The site on caffeoyl-CoA O-methyltransferase considered here mixes greasy side chains with exposed backbone groups. A binder must cover the nonpolar surface closely while replacing the hydrogen bonds that polar atoms lose when water is pushed away. All structures and effects described below are computed predictions, not measurements.

Target sequence: MQTRHWNLVYSLATLFLQLLLQYLMTITAIDPDKEAYEFGLPYIQRAGVDHKINFCHSDALTVLNDLIANGKEEGSFDFAFVDANKDAYIKYHELLLKLVKVGGIIAYDNTLWFGTVVEAEENVEEFAKKGRKHLLQLNSFLAADDRIELALVSIGDGLTLCRRLY

Starting binder, a 74-residue miniprotein: MPDLVDSGLSAEDLLEIFGYDPSKKELSYLEQAKEAVEERKEPGAYERQVKRFIKRLKRVEPDVDEEELFSLAT

A model of the two together, with the target as the first chain:
């Protein structure tokens, strides 16, 4: 079950990677799982696009903060896709709003959380309560954030697109 | 050879691929979420939405396996 949803997210990420490479953008791949990257590297090399990928074996918060400290990476990204621990989404949002250009998009996965975000708390099963709490906090934060225009796309477990306005 | 994506994709192009409906921007997030959950109660509605999304994806990535993606998404 998890593998099936991961494969869909991977396929979407692969499509966006191809779109970015097609327009001569450098992709920074941030993954603490270096072995997974190294498993795929020979296929990337055979496709001739390995020079367009910067792999960072580090946690995402460290990499995002380093990019911001660089000073030249602000507004340098067209698109960001977030599929991580739900308690970190607001932290990623603040960092990504510095890195993603005005007019660019930040996308958050799983924002319907099995539909529980529209249910009364007493009707929510225990396994979903922690993630639901974090996503309700994110959704309230995004709804009040004048820096973005949001829209929910009803694909998978809900994809919330945030277009950066300023 | 014909190429559907010969120039750069804009934010608007990405929103269209994802199926963003600009008429819904007047709705609050909670109203959008309630509408999405309610629409999924219609028989076949979610499957039709997934098929439309896959068709939009295939326009920019012709090599995607439609049957595999549909099976994974449903």
């Amino acid at each position: 079950m998890q593998t099936r949803h991961w494969n869909l997210v991977y396929s979407l990420a692969t499509l966006f990677l191809q779109l970015l490479l097609q327009y001569l953008m450098t992709i920074t791949a941030i993954d603490p799982d270096k072995e997974a990257y190294e498993f795929g590297l020979p296929y990337i090399q055979r496709a001739g696009v390995d020079h367009k990928i910067n792999f960072c074996h580090s946690d995402a918060l460290t990499v995002l903060n380093d990019l911001i400290a660089n000073g030249k990476e602000e507004g340098s990204f067209d698109f960001a896709f977030v599929d991580a621990n739900k308690d970190a989404y607001i932290k990623y949002h603040e960092l990504l709003l510095k890195l993603v250009k005005v007019g660019g998009i930040i996308a958050y996965d799983n924002t319907l959380w099995f539909g529980t975000v529209v249910e009364a708390e007493e009707n929510v099963e225990e396994f979903a309560k922690k993630g639901r709490k974090h996503l309700l906090q994110l959704n309230s934060f995004l709804a009040a954030d004048d820096r973005i225009e949001l829209a929910l796309v009803s694909i998978g477990d809900g994809l919330t697109l945030c277009r950066r306005l300023y | 050879m014909p190429d559907l994506v010969d120039s750069g994709l804009s934010a608007e192009d990405l929103l269209e691929i994802f199926g963003y409906d600009p008429s819904k921007k007047e709705l609050s997030y909670l109203e959008q979420a309630k509408e999405a959950v309610e629409e999924r109660k219609e028989p076949g509605a979610y499957e039709r939405q997934v098929k439309r999304f896959i068709k939009r994806l295939k326009r920019v990535e012709p090599d995607v396996d439609e049957e595999e993606l549909f099976s994974l998404a449903t």

At the outset, the binder's first helix lies against target F79, I105, V153, L159 and L161, while binder Y29, Q32, R40, Y46 and Q49 supply hydrogen bonds. Each mutant is made from, and compared with, the working design, meaning the best so far. Mutations are always in the binder, and the residues they touch are the target's.

## Mutant 1: D3E

D3, in the binder's N-terminal strand, has no stable contact with the target. Lengthening it to glutamate is predicted to improve binding. E3 hydrogen-bonds to target Q18, rests against I27, A29 and F81, and pairs its backbone with F81. The extra methylene may let the carboxylate reach a partner and help seat the strand. D3E enters the working design.

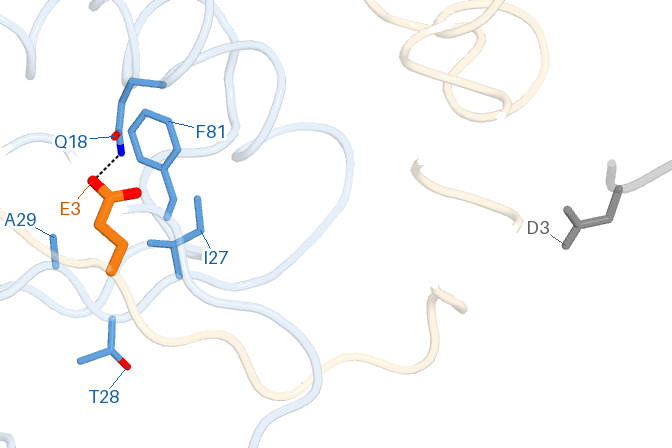
D3E near target Q18, I27, A29 and F81, with the old binder overlaid on the new pose; in close-ups the old side chain is gray, the new one orange and the target blue. The close-ups each come from a single predicted structure, whose polar contacts are dashed; only those that persist from model to model count as bonds in the text.

## Mutant 2: V37A

V37, in the third helix, packs against target V118. With alanine here, the mutant ranks worse. A37 only grazes L112 and V118, so valine's two methyl groups probably fill useful nonpolar space. Valine stays.

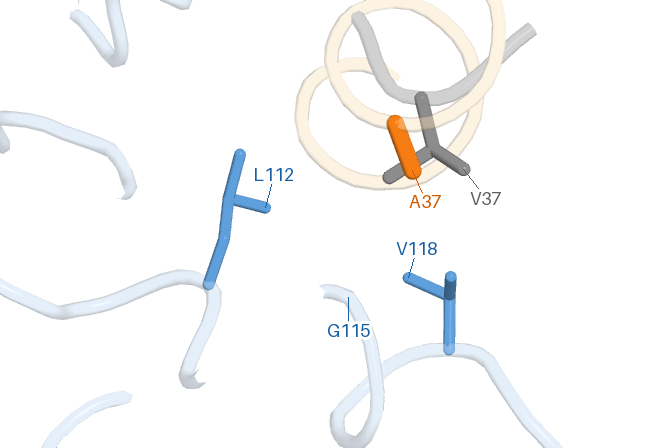
V37A with target L112, G115 and V118.

## Mutant 3: Y20L, L57Y, L69T

Loop residue Y20 lies on target A151 and V153. In the later helices, L57 touches Y23 and L24, and L69 touches F16, L19 and Y23. The mutant is expected to be a much weaker binder. Binder L20 meets A151 and L161, Y57 contacts L19 and Y23 and hydrogen-bonds to the L19 backbone, and T69 keeps little contact. Lost nonpolar packing is a plausible cause, but the three effects cannot be separated.

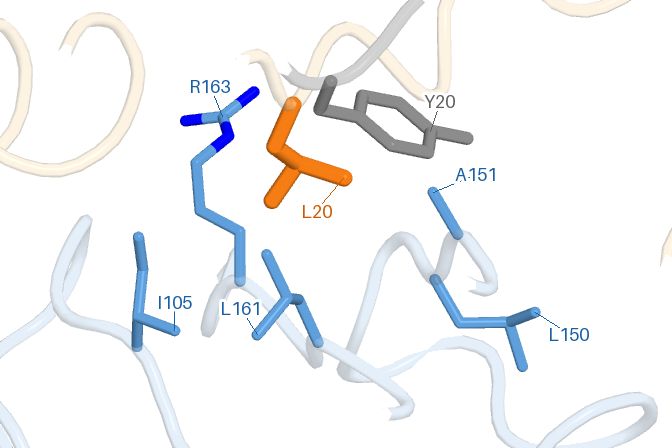
Y20L near target I105, A151 and L161, with the old binder overlaid.

## Mutant 4: L4Y, A33L, L57F

Strand residue L4 pairs with the backbone of target T28 and packs against L64 and F77. A33 skims L112, V118 and L152, while L57 rests on Y23 and L24. The combination ranks lower. L33 gains packing and F57 meets L19 and Y23, but Y4 has no lasting contact and the binder shifts. Tyrosine may be too bulky for leucine's place, though any of the three could cause the movement.

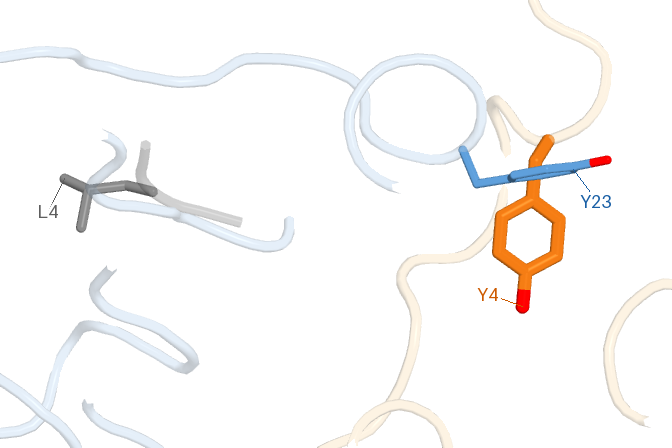
L4Y and target Y23, with the old binder overlaid.

## Mutant 5: A73V

A73, near the C-terminus, sits against target F16. Valine is predicted to impair binding. V73 still touches F16, while binder R40 and Y46 lose hydrogen bonds elsewhere. The local contacts offer no clear explanation.

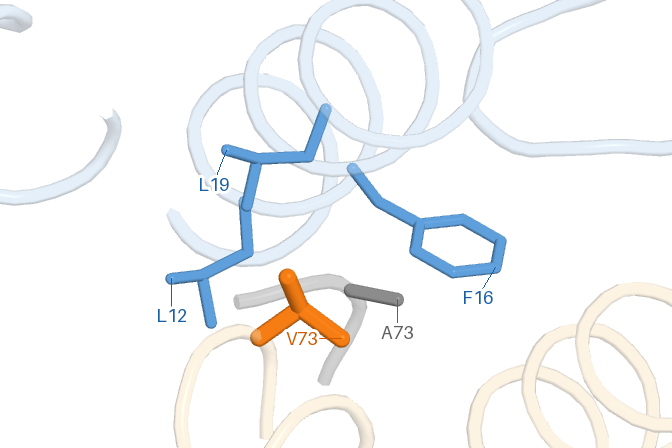
A73V among target L12, F16 and L19, with the old binder overlaid.

## Mutant 6: S7A, Y20F, E61F

All three positions are in loops. The S7 backbone hydrogen-bonds to target D78, Y20 covers A151 and V153, and E61 touches Y23. This mutant ranks far worse. A7 keeps the backbone bond and adds L24, F61 stays on Y23, and F20 spreads over E149, L150, A151, L161 and R163. Meanwhile, binder E12 loses its salt bridge to target R163. More contacts need not mean a better design, and no single mutation can be blamed.

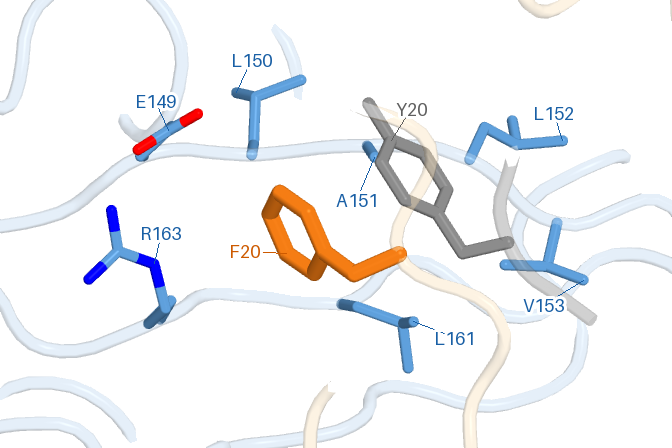
Y20F beside target E149, L150, A151, L161 and R163.

## Mutant 7: E68R

E68, in the fifth helix, forms a salt bridge with target R46. Reversing its charge gives a design that ranks lower. R68 hydrogen-bonds to the R46 backbone and touches A47, which probably does not repay swapping an attractive charge pair for two positive charges.

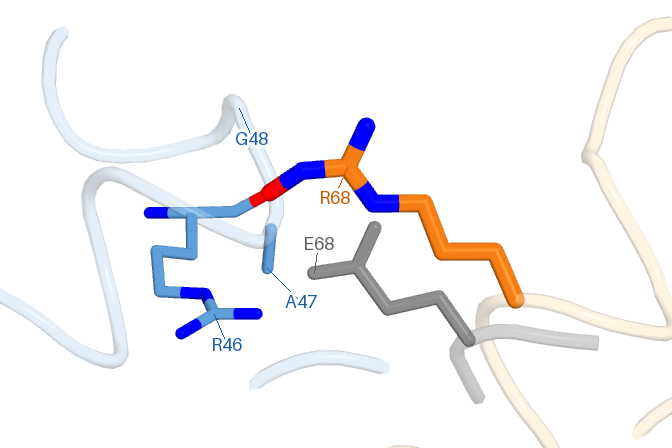
E68R with target R46, A47 and G48, with the old binder overlaid.

## Mutant 8: L30F

L30, in the third helix, lightly brushes target V118. The phenylalanine mutant is expected to be a weaker binder. F30 packs against V118, but the binder moves, and its L14, I17 and Y46 lose contacts. The ring may gain its local contact at the expense of the overall fit.

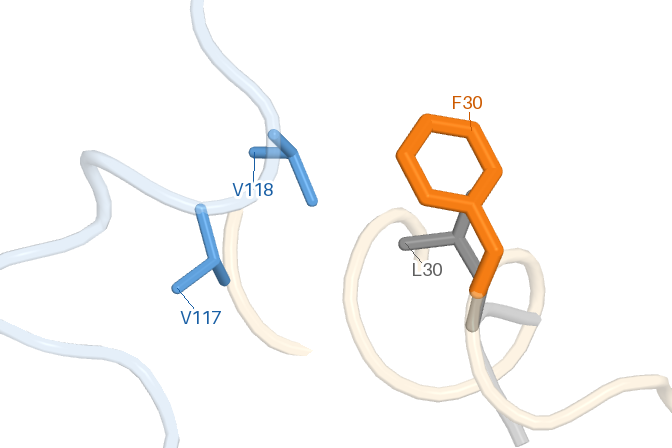
L30F next to target V117 and V118.

## Mutant 9: P2I, F18W, Y20F

Strand residue P2 touches target A60 and Y92. F18, in the first helix, contacts target L20, L21, V153 and L159, and Y20 lies on A151 and V153. Together the mutations are predicted to improve binding greatly, and all three join the working design.

I2 adds V82 to its neighbors and pairs with the backbone of target I30; unlike proline, it has an amide hydrogen to donate. W18 spans target F16, L17, L20, F79, L159 and L161, a hydrophobic pocket that seems to suit a larger ring. F20 covers E149, L150, A151, L161 and R163. Each change is chemically plausible, but none is isolated, and Y20F also appears in the much poorer mutant 6.

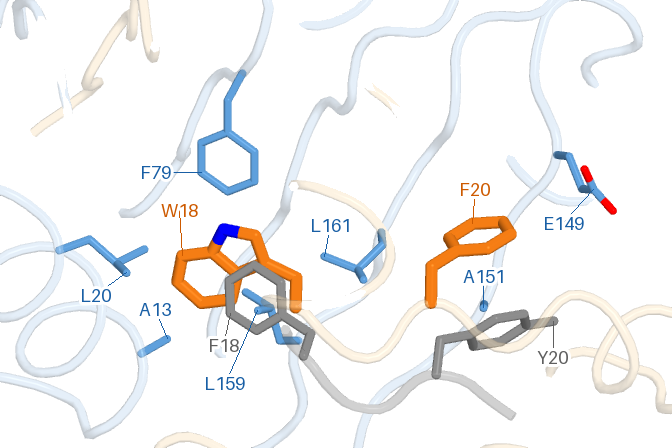
F18W and Y20F with target L20, F79, A151, L159 and L161.

## Mutant 10: D6Y, L9F, A11N

D6 pairs with the backbone of target M25 and T26, close to the like charge of D78. L9 grazes Y23, L24 and D78, and A11 grazes G103. The ranking hardly moves. Y6 keeps the pairing and packs against M25, F9 meets Y23, and N11 hydrogen-bonds to K101. These additions either matter little or cancel out, and they are not kept.

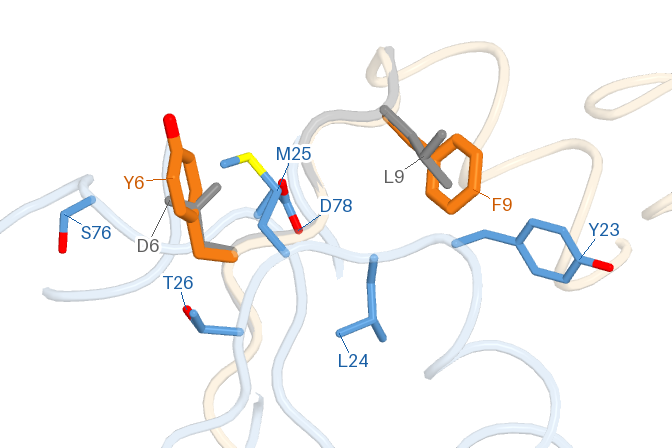
D6Y and L9F near target Y23, M25, T26 and D78.

## Mutant 11: F20M

F20 covers target E149, L150, A151, L161 and R163. Methionine ranks much lower, although M20 reaches all the same residues and I105 as well. A flat, rigid ring probably fits this strand surface better than a flexible chain, a difference that naming the neighbors does not capture.

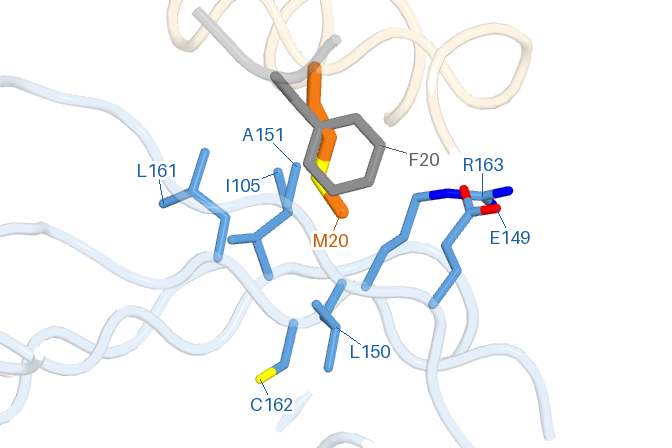
F20M against target I105, E149, A151, L161 and R163.

## Mutant 12: E3N, F20L, E61P

E3 now rests on target L17, I27 and A29 and pairs with F81. F20 covers the patch around A151, and E61 touches Y23. The mutant is predicted to impair binding severely. N3 keeps the pairing and bonds to Q18 but loses A29, P61 has only faint contacts, and binder L20 retains just A151. Losing the ring is a likely contributor, given mutant 11, though the other changes may share the cost.

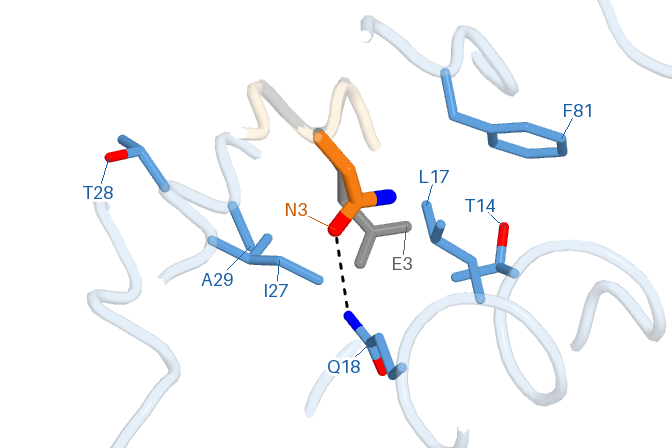
E3N with target L17, Q18, I27 and F81.

## Mutant 13: S7F, R40K, Q49V

S7 hydrogen-bonds to target D78 and the M25 backbone. R40 bonds to the G156 backbone and forms a salt bridge with D157. Q49, in the fourth helix, touches L12, S154 and I155 and bonds to the backbone of S154 and G156. The result ranks far worse. F7 reaches into the hydrophobic pocket used by binder W18, K40 keeps the G156 bond without the salt bridge, and V49 holds only I155. Crowding and lost polar partners could both contribute.

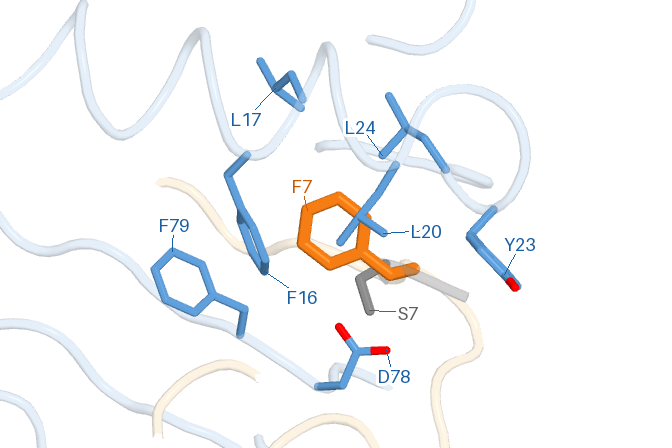
S7F among target F16, L17, L20, D78 and F79.

## Mutant 14: D6Y

Here D6, which pairs with target M25 and T26 and lies near D78, changes alone. Predicted binding is essentially unchanged. Y6 preserves the pairing, touches M25 and removes the like charge, suggesting that this position contributes mainly through its backbone. Aspartate stays.

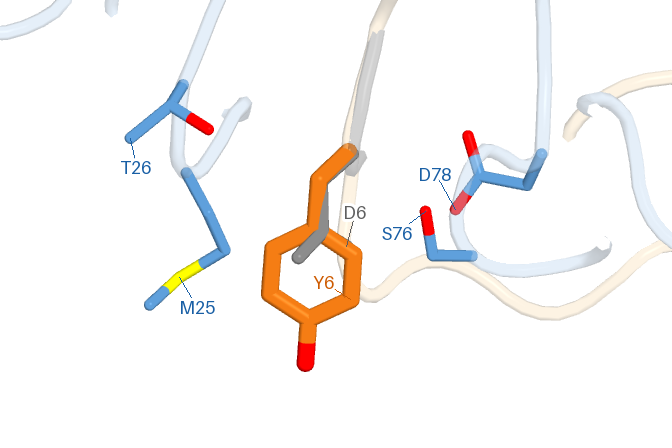
D6Y beside target M25, T26, S76 and D78.

## Mutant 15: Y46N, L57M, L69V

In the fourth helix, Y46 packs against target L12, and L57 against target L20 and Y23. L69 now only skims L19. This set ranks worse. M57 adds L19 and V69 meets L19 and Y23, but N46 nearly loses L12. Trading a ring for a small polar group beside leucine may outweigh those gains, although that change is not tested alone.

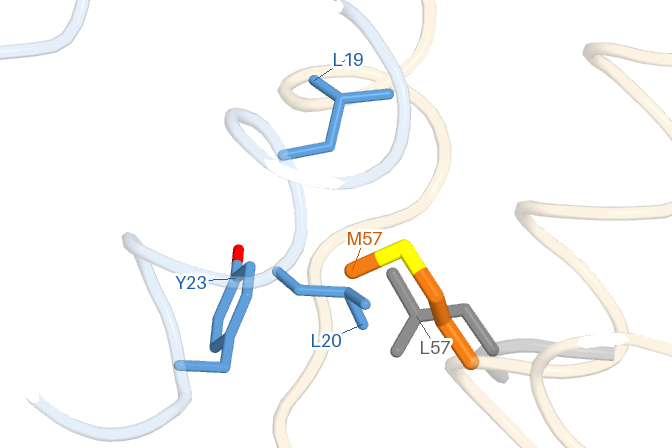
L57M with target L19, L20 and Y23.

## Mutant 16: V5S, A33S, E61T

V5 packs against target L24, I27 and F79 and pairs with the backbone of D78 and F79. A33 has slight contacts around L112, and E61 touches Y23. A weaker binder is expected from these mutations. S33 changes little and T61 adds L24. S5 gains hydrogen bonds to T26 and D78 but gives up valine's packing partners, and binder D6 loses its backbone pairing. The strand may need a nonpolar side chain here to sit properly.

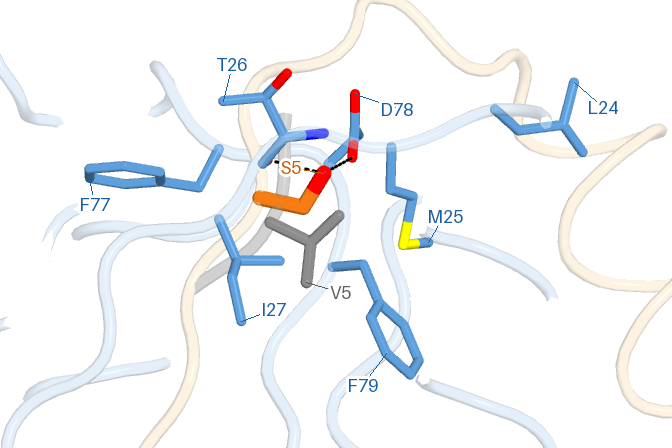
V5S near target L24, T26, I27, D78 and F79.

## Mutant 17: I2Q, A33I, R56A

I2 pairs with target I30 and packs against A60, V82 and Y92. A33 grazes the L112 region, and R56 grazes I155. The mutant ranks much lower. It adopts a different pose, in which I33 meets L112 and N139 while Q2 and A56 have no stable contacts. Either the loss of a hydrophobic anchor at position 2 or added bulk at 33 could explain the rearrangement.

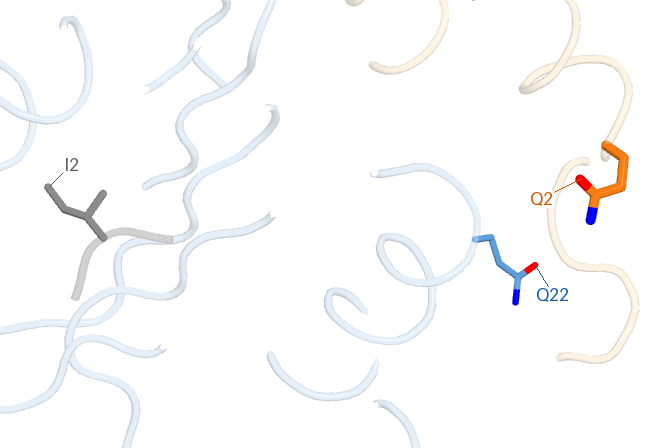
I2Q and target Q22, with the old binder overlaid.

## Mutant 18: L30E, L72Q, T74V

L30 now packs against target V118, while L72 and T74 just brush L19 and T3, respectively. The design ranks about level with the working design. E30 loosens the V118 contact, Q72 rests on L19, and V74 skims T3 and R4. These positions seem peripheral enough to tolerate such changes, which are not kept.

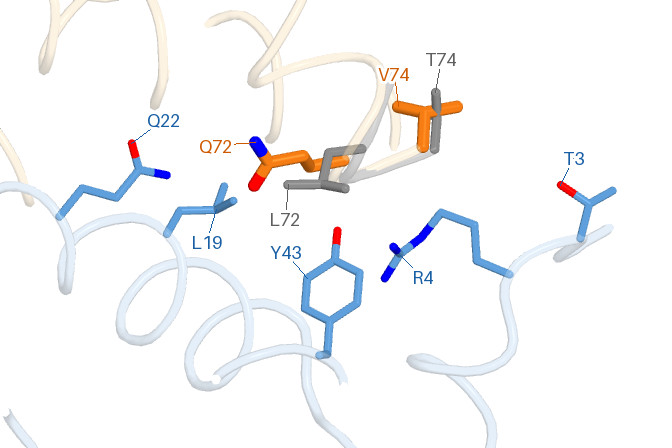
L72Q and T74V near target T3, R4 and L19.

## Mutant 19: F53Y

F53, in the fourth helix, packs against target F16 and L20. Adding a hydroxyl is predicted to impair binding sharply. Y53 keeps F16 and meets V153 and I155, but both it and binder W18 lose target L20. The hydroxyl has no evident hydrogen-bond partner, so it probably pays for burial and disturbs the neighboring packing.

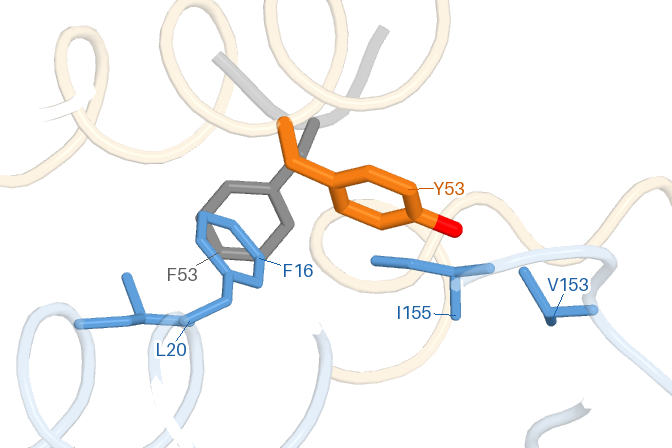
F53Y among target F16, L20, V153 and I155.

## What the target wants

The best design overall is mutant 9, carrying P2I, D3E, F18W and Y20F. It ranks far better than the start, and its interface is predicted with confidence.

Final sequence: MIELVDSGLSAEDLLEIWGFDPSKKELSYLEQAKEAVEERKEPGAYERQVKRFIKRLKRVEPDVDEEELFSLAT

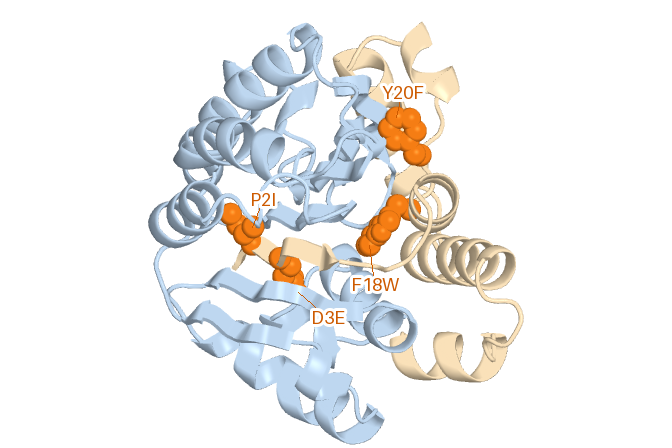
The final complex, with the target pale blue, the binder pale orange and the side chains that differ from the start as orange spheres.

The predictions favor an N-terminal strand that pairs with the target backbone along M25 to I30 and D78 to D83. Glutamate beats aspartate at binder position 3. Aliphatic side chains at 2, 4 and 5 appear to anchor the strand, though that evidence comes from combined mutations, while position 6 accepts either aspartate or tyrosine.

They also favor aromatic rings on the hydrophobic surface: tryptophan at 18 against target F79, L159 and L161, phenylalanine at 20 over target A151 and L161, and phenylalanine at 53 against target F16 and L20. Single mutations support the choices at 20 and 53, as well as valine at 37 against target V118. Binder R40 and Q49 supply polar partners for the target's S154 to D157 loop and are probably worth preserving, as is Y29, which is never varied.

The modelled results argue against a flexible chain at 20, a hydroxyl on the ring at 53, trimming 37 to alanine and, in the earlier working design, phenylalanine at 30, valine at 73 or arginine at 68. Extra contacts are a poor trade when they unsettle the strand or the aromatic core.